# A helical minibinder against a WbuC cupin protein

The surface covered here is part helix and part loop. It combines aromatic and aliphatic side chains, scattered charges of both signs, and exposed backbone groups available for hydrogen bonding. It belongs to a WbuC cupin domain-containing protein from Bacteroidales, and the binder is a 64-residue chain of two helices joined by a loop.

Target sequence: MEIDKDLLSHLVDMAKASPRLRHSHDLRTSQADNSQRMLNALLPGADVPIHRHPQSTEMVVVLCGKLVEVIYDDGGREVERISLDPQAGKFGCVVPKGAWHTVEVLEPSVIFEAKDGGYGFDGSEVWSGVRDKTAFSNCLGDLKKNVEYLIGMERQQGAVDVSPEYIARVLNVPVEDVIRVMEEMA

Starting binder: SLEELIEELEEVEKEYKEKNKEFEEYVEKSKSKGGPDRKEVIRYLEEMGKLRKRHRELMKEIGV

Co-folded model of the target and the binder:
């Protein structure tokens, strides 16, 4: 599929129709793709909470519009503002792994975003004013521990093979993530 | 609203943390009794999985 001006205009129109003034367009060709590659259309006033991605850097390239990436320290203080304005030759930035950040949208914009890990399963966190979110990240990161525990228990009960589909159902995670964890255990 | 989504996200995170702690304590206490009961382990893990699903849904709605 092409990424051209007609697509960008369409995505901005979708964002205008959205209550949150934003619209994402997934560029992956498969749900099994363990990454995030997307276009995000954002309007001035779009409500983007401060958040971070503990397990990946985030690459941002601006295709049109004008916005500012804002990076914060763990105390909630702004430590960097990165202007993104293709007409001024400012095309993108890299958000460091684990950095708290958000965007301030100045004009209707479309950005390309890329990072590792499936959306919703990458350990991303939204800032709640609580400085230390490591306890929950550990809970979400305990998938490997729970997979190992479940397999060990079933084998003690005499099971020969413990299917990834069964584990995924019990733990309520995509089977692809279970398979990845099981491959790492081998 | 975004604020309401974040509040629910925080509550789900808290509930998961508490349930996981209960599970680990149950497993530890069960060691002296020949290990934990299979049905109880599955119940804990399914309850935690339900919270994990809700967390995933909230993150998707929040859009980060």

Every structure here is a prediction, and every verdict on binding comes from scoring those modelled interfaces, with nothing measured. Each step applies a set of substitutions to the incumbent, the best design so far, and is compared with it. Residues numbered above 64 are the target's; lower numbers are the binder's unless stated otherwise.

## Step 1: L9V, K17H, E24R

Leu9, Lys17 and Glu24 lie in the first helix. They have no assignable partners, because the starting design cannot be placed reliably on the target. Computed binding is essentially unchanged. The variant's placement is just as uncertain, and the starting design remains the incumbent.

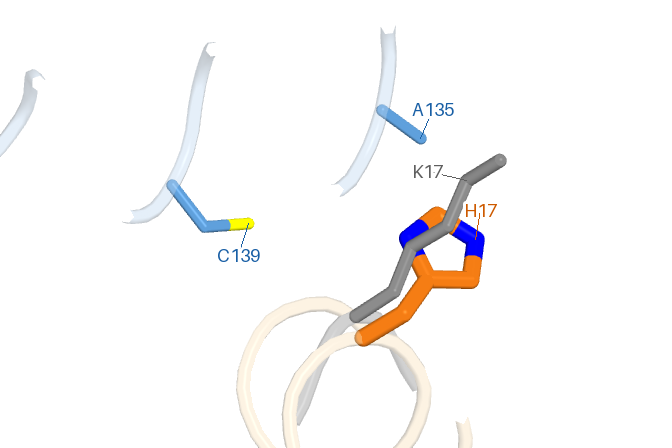
K17H near target Ala135 and Cys139, with the old side chain gray, the new one orange and target residues blue. Here and below, any dashes link polar atoms that lie close in one sampled model; the text goes by what most predictions agree on, which may be fewer bonds.

## Step 2: E13K, E61N

Glu13 in the first helix reverses its charge, and Glu61 in the second becomes neutral. Neither has known contacts. The calculation finds little to choose between the designs. There is still no trustworthy binding mode, and the substitutions are dropped.

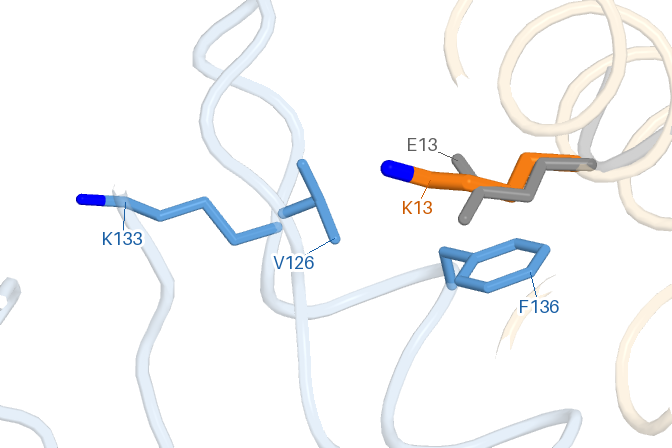
E13K with target Val126, Lys133 and Phe136.

## Step 3: E13I, V27K, K50V

Glu13 and Val27 of the first helix change along with Lys50 of the second, again with no defined contacts beforehand. The variant is predicted to bind far more tightly and becomes the incumbent.

The binder now has a defined position. Ile13 rests against Phe136, Lys27 lies along Tyr149, and Val50 only grazes Asn172. An aromatic ring plausibly suits isoleucine better than the charged glutamate or lysine, although the three substitutions share the credit.

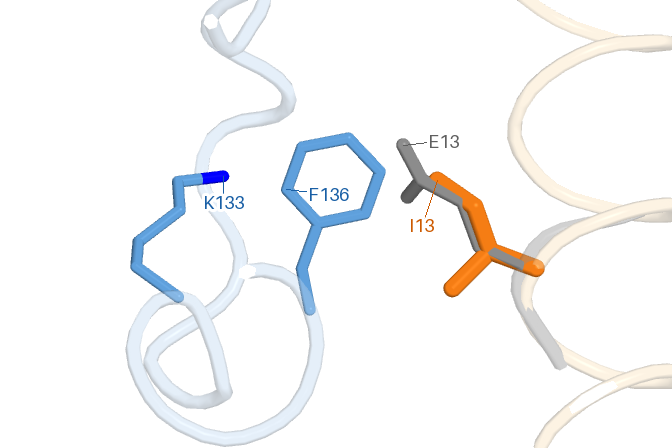
E13I with target Lys133 and Phe136.

## Step 4: K17F, P36M, L45I

Lys17 brushes Ala135, and Pro36 in the loop brushes Tyr149. Leu45, in the second helix, nestles among Asn146, Leu150, Val170 and Leu171. The set is strongly disfavored by the calculation and is discarded.

Phe17 meets Thr134 and Met36 stays peripheral. Ile45 touches Tyr149 and Val170, giving up three of leucine's partners, while Tyr16 loses Asp142. Branching closer to the backbone may keep isoleucine from filling the hollow that leucine occupies.

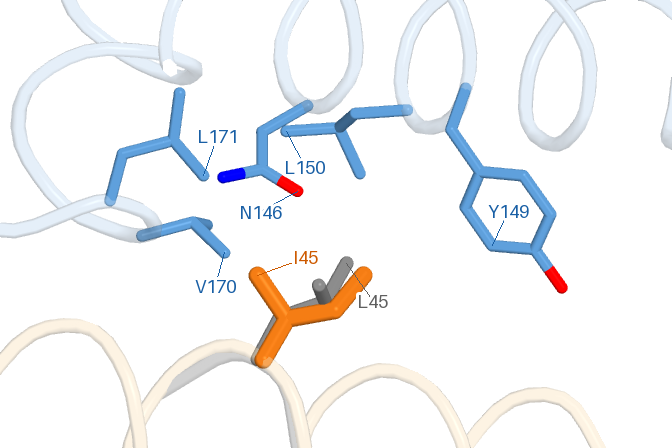
L45I among target Asn146, Tyr149, Leu150, Val170 and Leu171.

## Step 5: E10D, L45V, R56A

Three side chains are shortened: Glu10, which touches Ser128; Leu45, in its hollow; and Arg56, which contacts Phe121 and hydrogen-bonds to Asn172. Computed binding goes down, so the incumbent stands.

Asp10 gains a hydrogen bond to Ser128, contact with Val130 and a salt bridge to Lys133. Val45, however, reaches only Val170 and Leu171, and Ala56 only Gly120. The losses along the second helix probably outweigh the gains on the first.

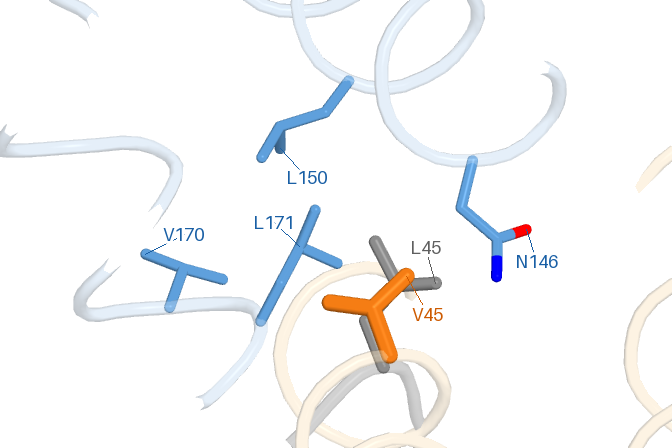
L45V with target Asn146, Leu150, Val170 and Leu171.

## Step 6: E46R, G49N, K53F

In the second helix, Glu46 lies against Val170, the backbone of Gly49 hydrogen-bonds to Asn172, and Lys53 leans on that same asparagine. The variant underperforms badly in silico and is set aside.

Arg46 bonds to the backbone of Arg169 and Val170, Asn49 meets Val173, and Phe53 finds no lasting partner. Leu45 loses Leu150 and Val170, and Arg52 loses its salt bridge to Asp142. Added bulk on this close-fitting face may displace the helix.

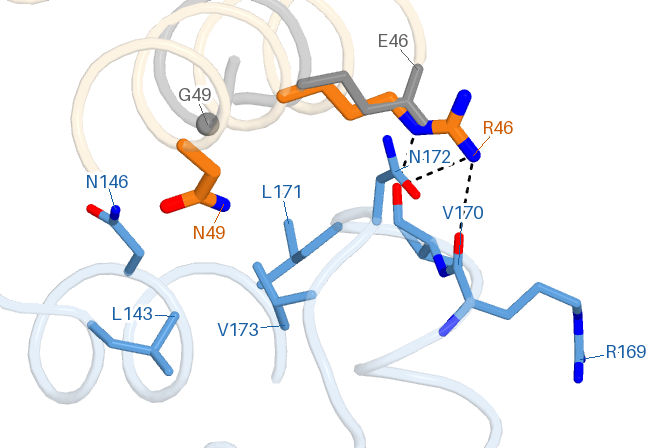
E46R and G49N beside target Arg169, Val170, Leu171, Asn172 and Val173.

## Step 7: L9Y, I42L, K60R

Leu9 touches Val126, while in the second helix Ile42 touches Met153 and Lys60 touches Tyr119. These substitutions are computed to be favorable, and all are carried forward.

Each keeps its partner. Tyr9 adds a hydrogen bond to the Val126 backbone, Leu42 extends to Val170, and Arg60 stays against Tyr119. Ile62 also gains Val126. The improvement seems to come from extending existing contacts without sacrificing any, though no substitution is tested alone.

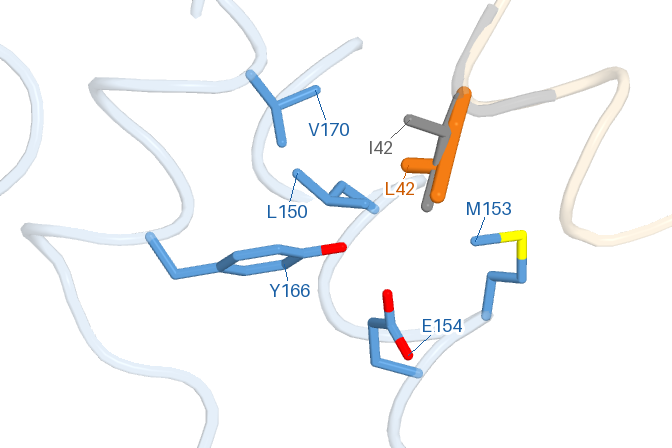
I42L with target Leu150, Met153, Tyr166 and Val170.

## Step 8: P36S, M48F, K53R

Pro36 and Met48 make only glancing contact with Tyr149 and Asn146 respectively, and Lys53 rests on Asn172. Computed binding falls sharply, and the set is rejected.

Locally, little changes: Ser36 remains marginal, Phe48 has no steady partner, and Arg53 keeps Asn172. Elsewhere, the hydrogen bonds from Tyr16 to Asp142 and from Arg56 to Asn172 disappear. This suggests an indirect effect whose source the contacts do not reveal.

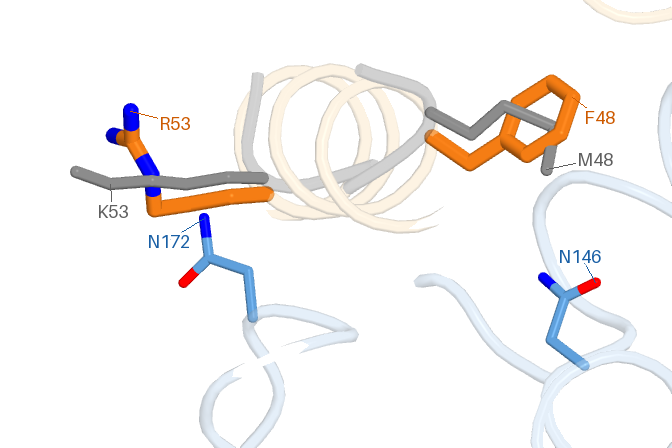
K53R and M48F with target Asn146 and Asn172.

## Step 9: E24K, V64R

Glu24 forms a salt bridge with Lys145, and the C-terminal Val64 sits against the target's Pro49 and His51. The variant is predicted to bind more weakly and is not kept.

Lys24, now carrying the same charge as Lys145, has no stable contact. Arg64 makes a backbone hydrogen bond to the target's Arg22 but leaves the proline and histidine. Either the lost ion pair or the lost nonpolar contact could be responsible.

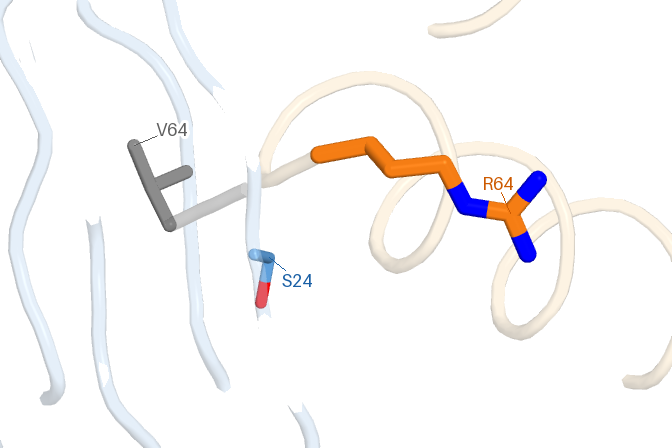
V64R near target Ser24, with the old binder laid onto the new pose.

## Step 10: K14G, E46Q, R52K

Lys14 touches Val130 and Glu46 touches Val170. Arg52, in the second helix, spans Phe121 and Val173 and hydrogen-bonds to the Leu171 backbone. The calculation disfavors the variant by a wide margin, leaving the incumbent in place.

Gly14 loses contact, whereas Gln46 retains it. Lys52 trades all of arginine's partners for a bond to the Cys139 backbone, and Gly49 and Arg56 lose hydrogen bonds to Asn172. Lysine probably cannot stand in for the broad guanidinium group, and glycine may also loosen the first helix.

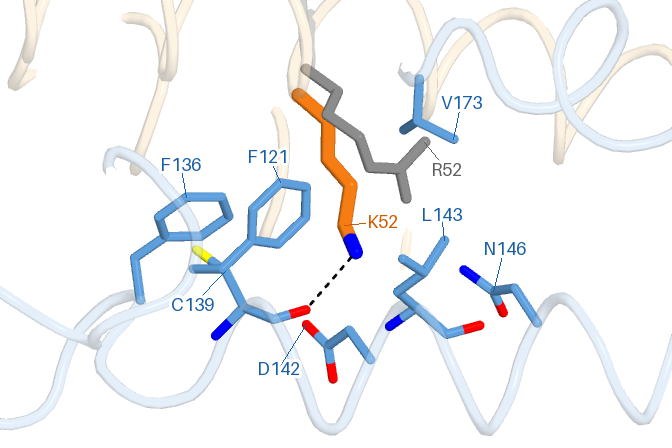
R52K with target Phe121, Cys139, Asp142 and Val173.

## Step 11: K17N, K33R

Both lysines belong to the first helix. Lys17 forms a salt bridge with Asp132, and Lys33 has no persistent target contact. The variant outperforms the incumbent in silico and replaces it.

Asn17 hydrogen-bonds to the backbone of Asp132, and Ile13 gains Val130, although Gly49 loses its bond to Asn172. Arg33 remains unengaged, making position 17 the likelier contributor. A short amide may let the helix sit closer to this target loop.

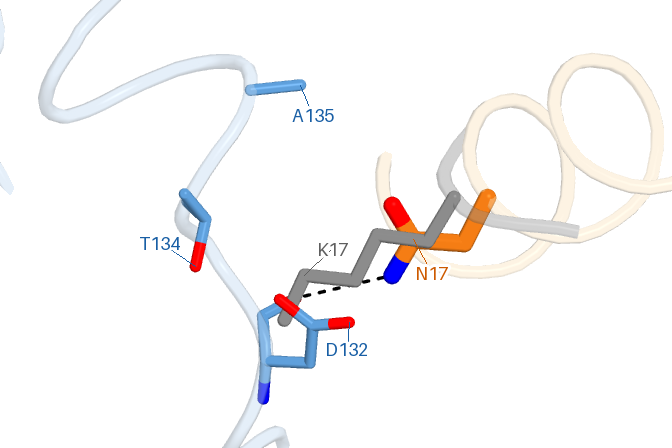
K17N with target Asp132, Thr134 and Ala135.

## Step 12: N17R, K27L, H55Y

Asn17 holds the Asp132 backbone, Lys27 flanks Tyr149, and His55 in the second helix contacts Phe136. Predicted binding is much weaker, and none of the three is retained.

Arg17 restores a salt bridge to Asp132, Leu27 keeps Tyr149, and Tyr55 adds Gly120 and a bond to the Ser124 backbone. Yet Tyr9 and Ile13 lose Lys133, and Ile13 loses Val130. The larger residues may make their own contacts at the expense of the first helix's fit.

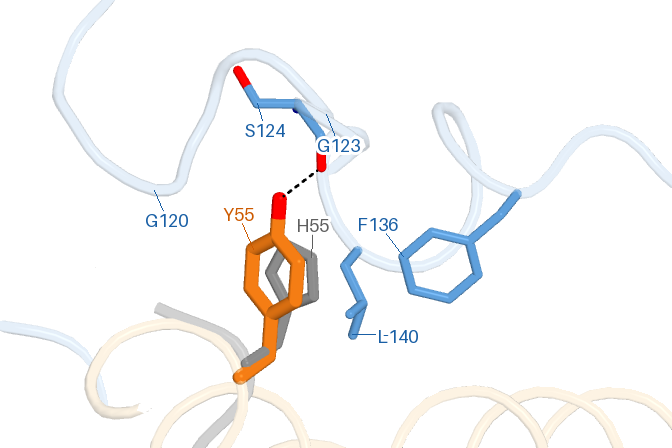
H55Y with target Gly120, Ser124 and Phe136.

## Step 13: K27M, R52Q, R56Q

Lys27 lies along Tyr149. In this incumbent, Arg52 pairs with Asp142 and touches Val173, while Arg56 touches Gly120 and bonds to the Asn172 backbone. The set is computed to be highly unfavorable and is abandoned.

Met27 preserves the tyrosine contact. Both glutamines turn toward Phe121 and the nearby backbone, leaving Asp142, Asn172 and Val173, and Leu45 loses Val170. Shorter, neutral side chains appear unable to link these separate target segments.

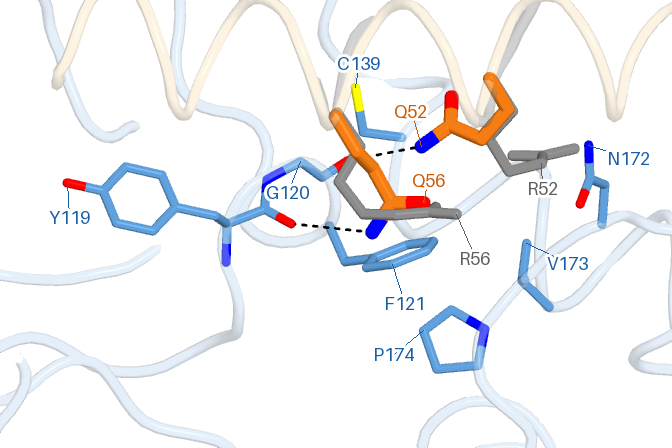
R52Q and R56Q with target Tyr119, Gly120, Phe121, Asn172 and Val173.

## Step 14: N17E, R52S

These substitutions remove the amide that binds the Asp132 backbone and the arginine that joins Asp142 to Val173. Computed binding drops, and the incumbent is unchanged.

Glu17 merely skims Lys133 and Thr134, and Ser52 skims Phe136. Glutamate lacks asparagine's hydrogen-bond donor and serine lacks arginine's reach and charge, so both may contribute.

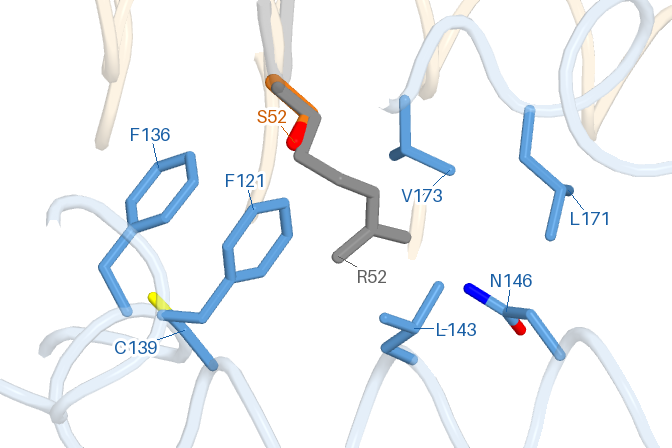
R52S with target Phe136, Leu171 and Val173.

## Step 15: L5D, R52K, I62V

Leu5 lightly touches the target's Arg20, and Arg52 engages Asp142 and Val173. Ile62 contacts the target's Pro49 and Val126 and bonds through its backbone to Arg20. The variant is heavily disfavored by the calculation and goes no further.

Asp5 forms a salt bridge with the target's Arg20, while Val62 and Ile6 both lose Val126. Lys52 keeps the Asp142 salt bridge but shifts toward Ala135 and Phe136. Like every replacement for Arg52, it misses Val173, which suggests that charge alone is insufficient.

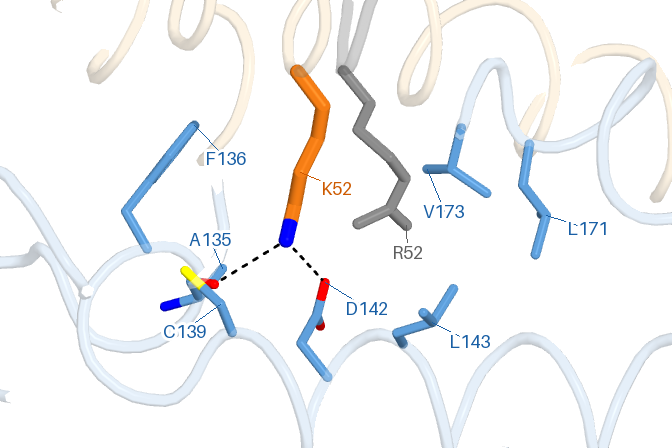
R52K with target Ala135, Phe136, Asp142 and Val173.

## Step 16: E10L, K14V, G49M

Glu10 contacts Ser128 and Val130 and hydrogen-bonds to the Gly129 backbone. Lys14 also touches Val130, and Gly49 lies just within reach of Leu171 and Asn172. In silico the variant underperforms severely, and it is dropped.

Leu10 keeps only Ser128, Val14 disengages, and Met49 meets Leu171. Positions 10, 13 and 14 have all lost Val130. Extra hydrophobicity apparently cannot replace a polar fit to this loop, and methionine may crowd the space that glycine leaves.

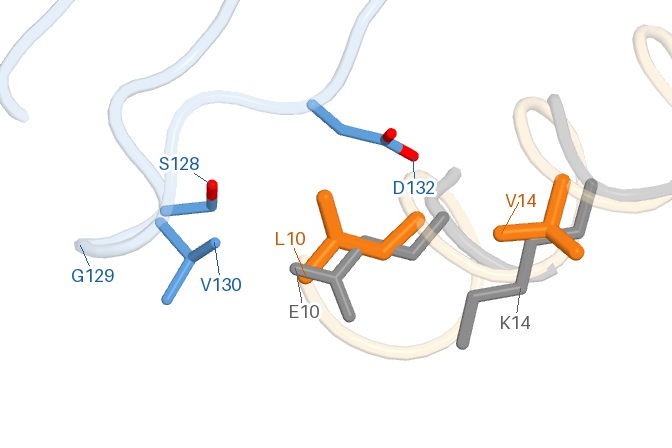
E10L and K14V with target Ser128, Gly129, Val130 and Asp132.

## Step 17: E10M, Y16E, M59L

Glu10 grips the loop from Ser128 to Val130. Tyr16 lies against Ala135, Phe136 and Asp142, hydrogen-bonding to the last. Met59 touches Ser124 and Val126, with a backbone bond to Tyr119. Computed binding goes down steeply, so the set is rejected.

Met10 retains only Ser128, and Leu59 only the backbone bond. Glu16 has no steady partner, as might be expected when an aromatic ring gives way to a negative charge beside Asp142.

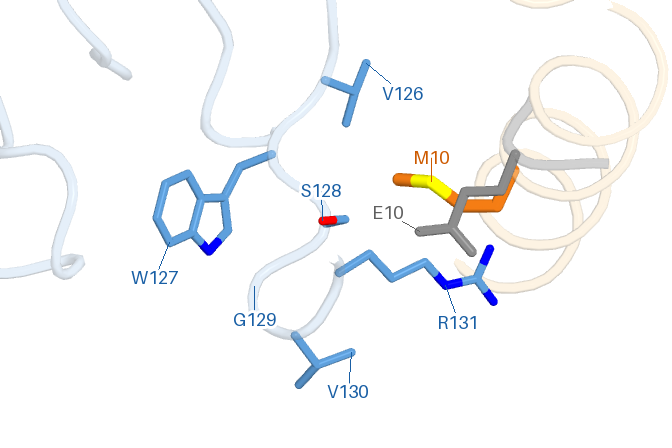
E10M with target Ser128, Gly129 and Val130.

## Step 18: E10Q, N17H, M48K

Glu10 and Asn17 hydrogen-bond to the backbone of Gly129 and Asp132 respectively, while Met48 just reaches Asn146. The variant is predicted to bind less tightly and is not adopted.

Lys48 gains a salt bridge to Asp142 and a hydrogen bond to Asn146, but Gln10 and His17 lose both backbone bonds, which may matter more. Tyr9 and Ile13 again lose Lys133. That loss accompanies many unrelated substitutions, so it is weak evidence against any one of them.

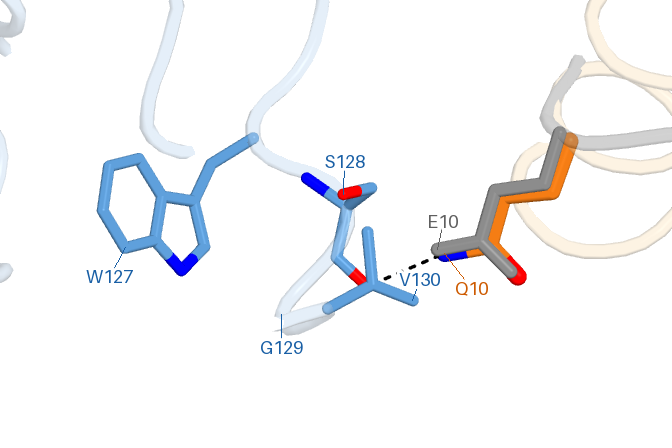
E10Q with target Ser128, Gly129 and Val130.

## What the target asks of a binder

The best design is the one from step 11, carrying L9Y, E13I, K17N, V27K, K33R, I42L, K50V and K60R. It has a confidently modelled interface and is predicted to bind far more tightly than the start.

Final binder: SLEELIEEYEEVIKEYNEKNKEFEEYKEKSKSRGGPDRKEVLRYLEEMGVLRKRHRELMREIGV

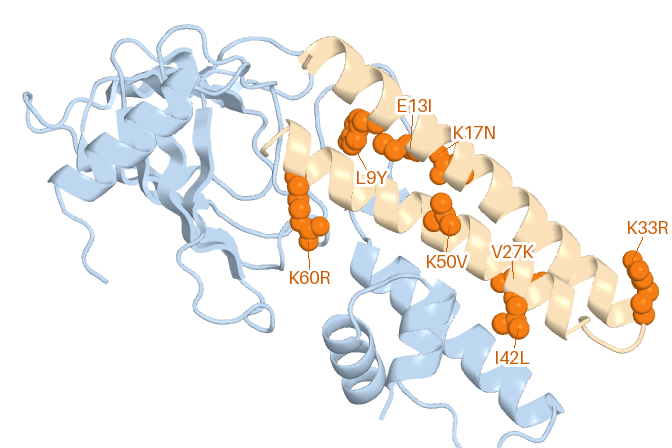
The final complex, with the target pale blue, the binder pale orange and side chains that differ from the start as orange spheres.

Because substitutions came in groups, preferences at single positions are inferences. On the first helix, the predictions favor a nonpolar residue such as Ile13 against Phe136, and tyrosines at 9 and 16 that combine ring contact with hydrogen bonds to Val126 and Asp142. They favor Glu10 and a compact Asn17 facing the loop backbone, an acidic residue at 24, and a long side chain at 27 beside Tyr149.

On the second helix, they favor leucines at 42 and 45 over the patch formed by Leu150, Val170 and Leu171, and glycine at 49. Arginines suit 52, between Asp142 and Val173, and 56, against Asn172. Met59, Ile62 and Val64 provide nonpolar contact around Val126 and the target's Pro49. Arg38, never varied, pairs with Glu154.

The predictions argue against β-branched residues at 45, added bulk at 17 or 49, a negative charge at 16, and replacing either Arg52 or Arg56. A new salt bridge is no guarantee of better computed binding: several appear in variants that fare worse, each of which gives up established contacts elsewhere.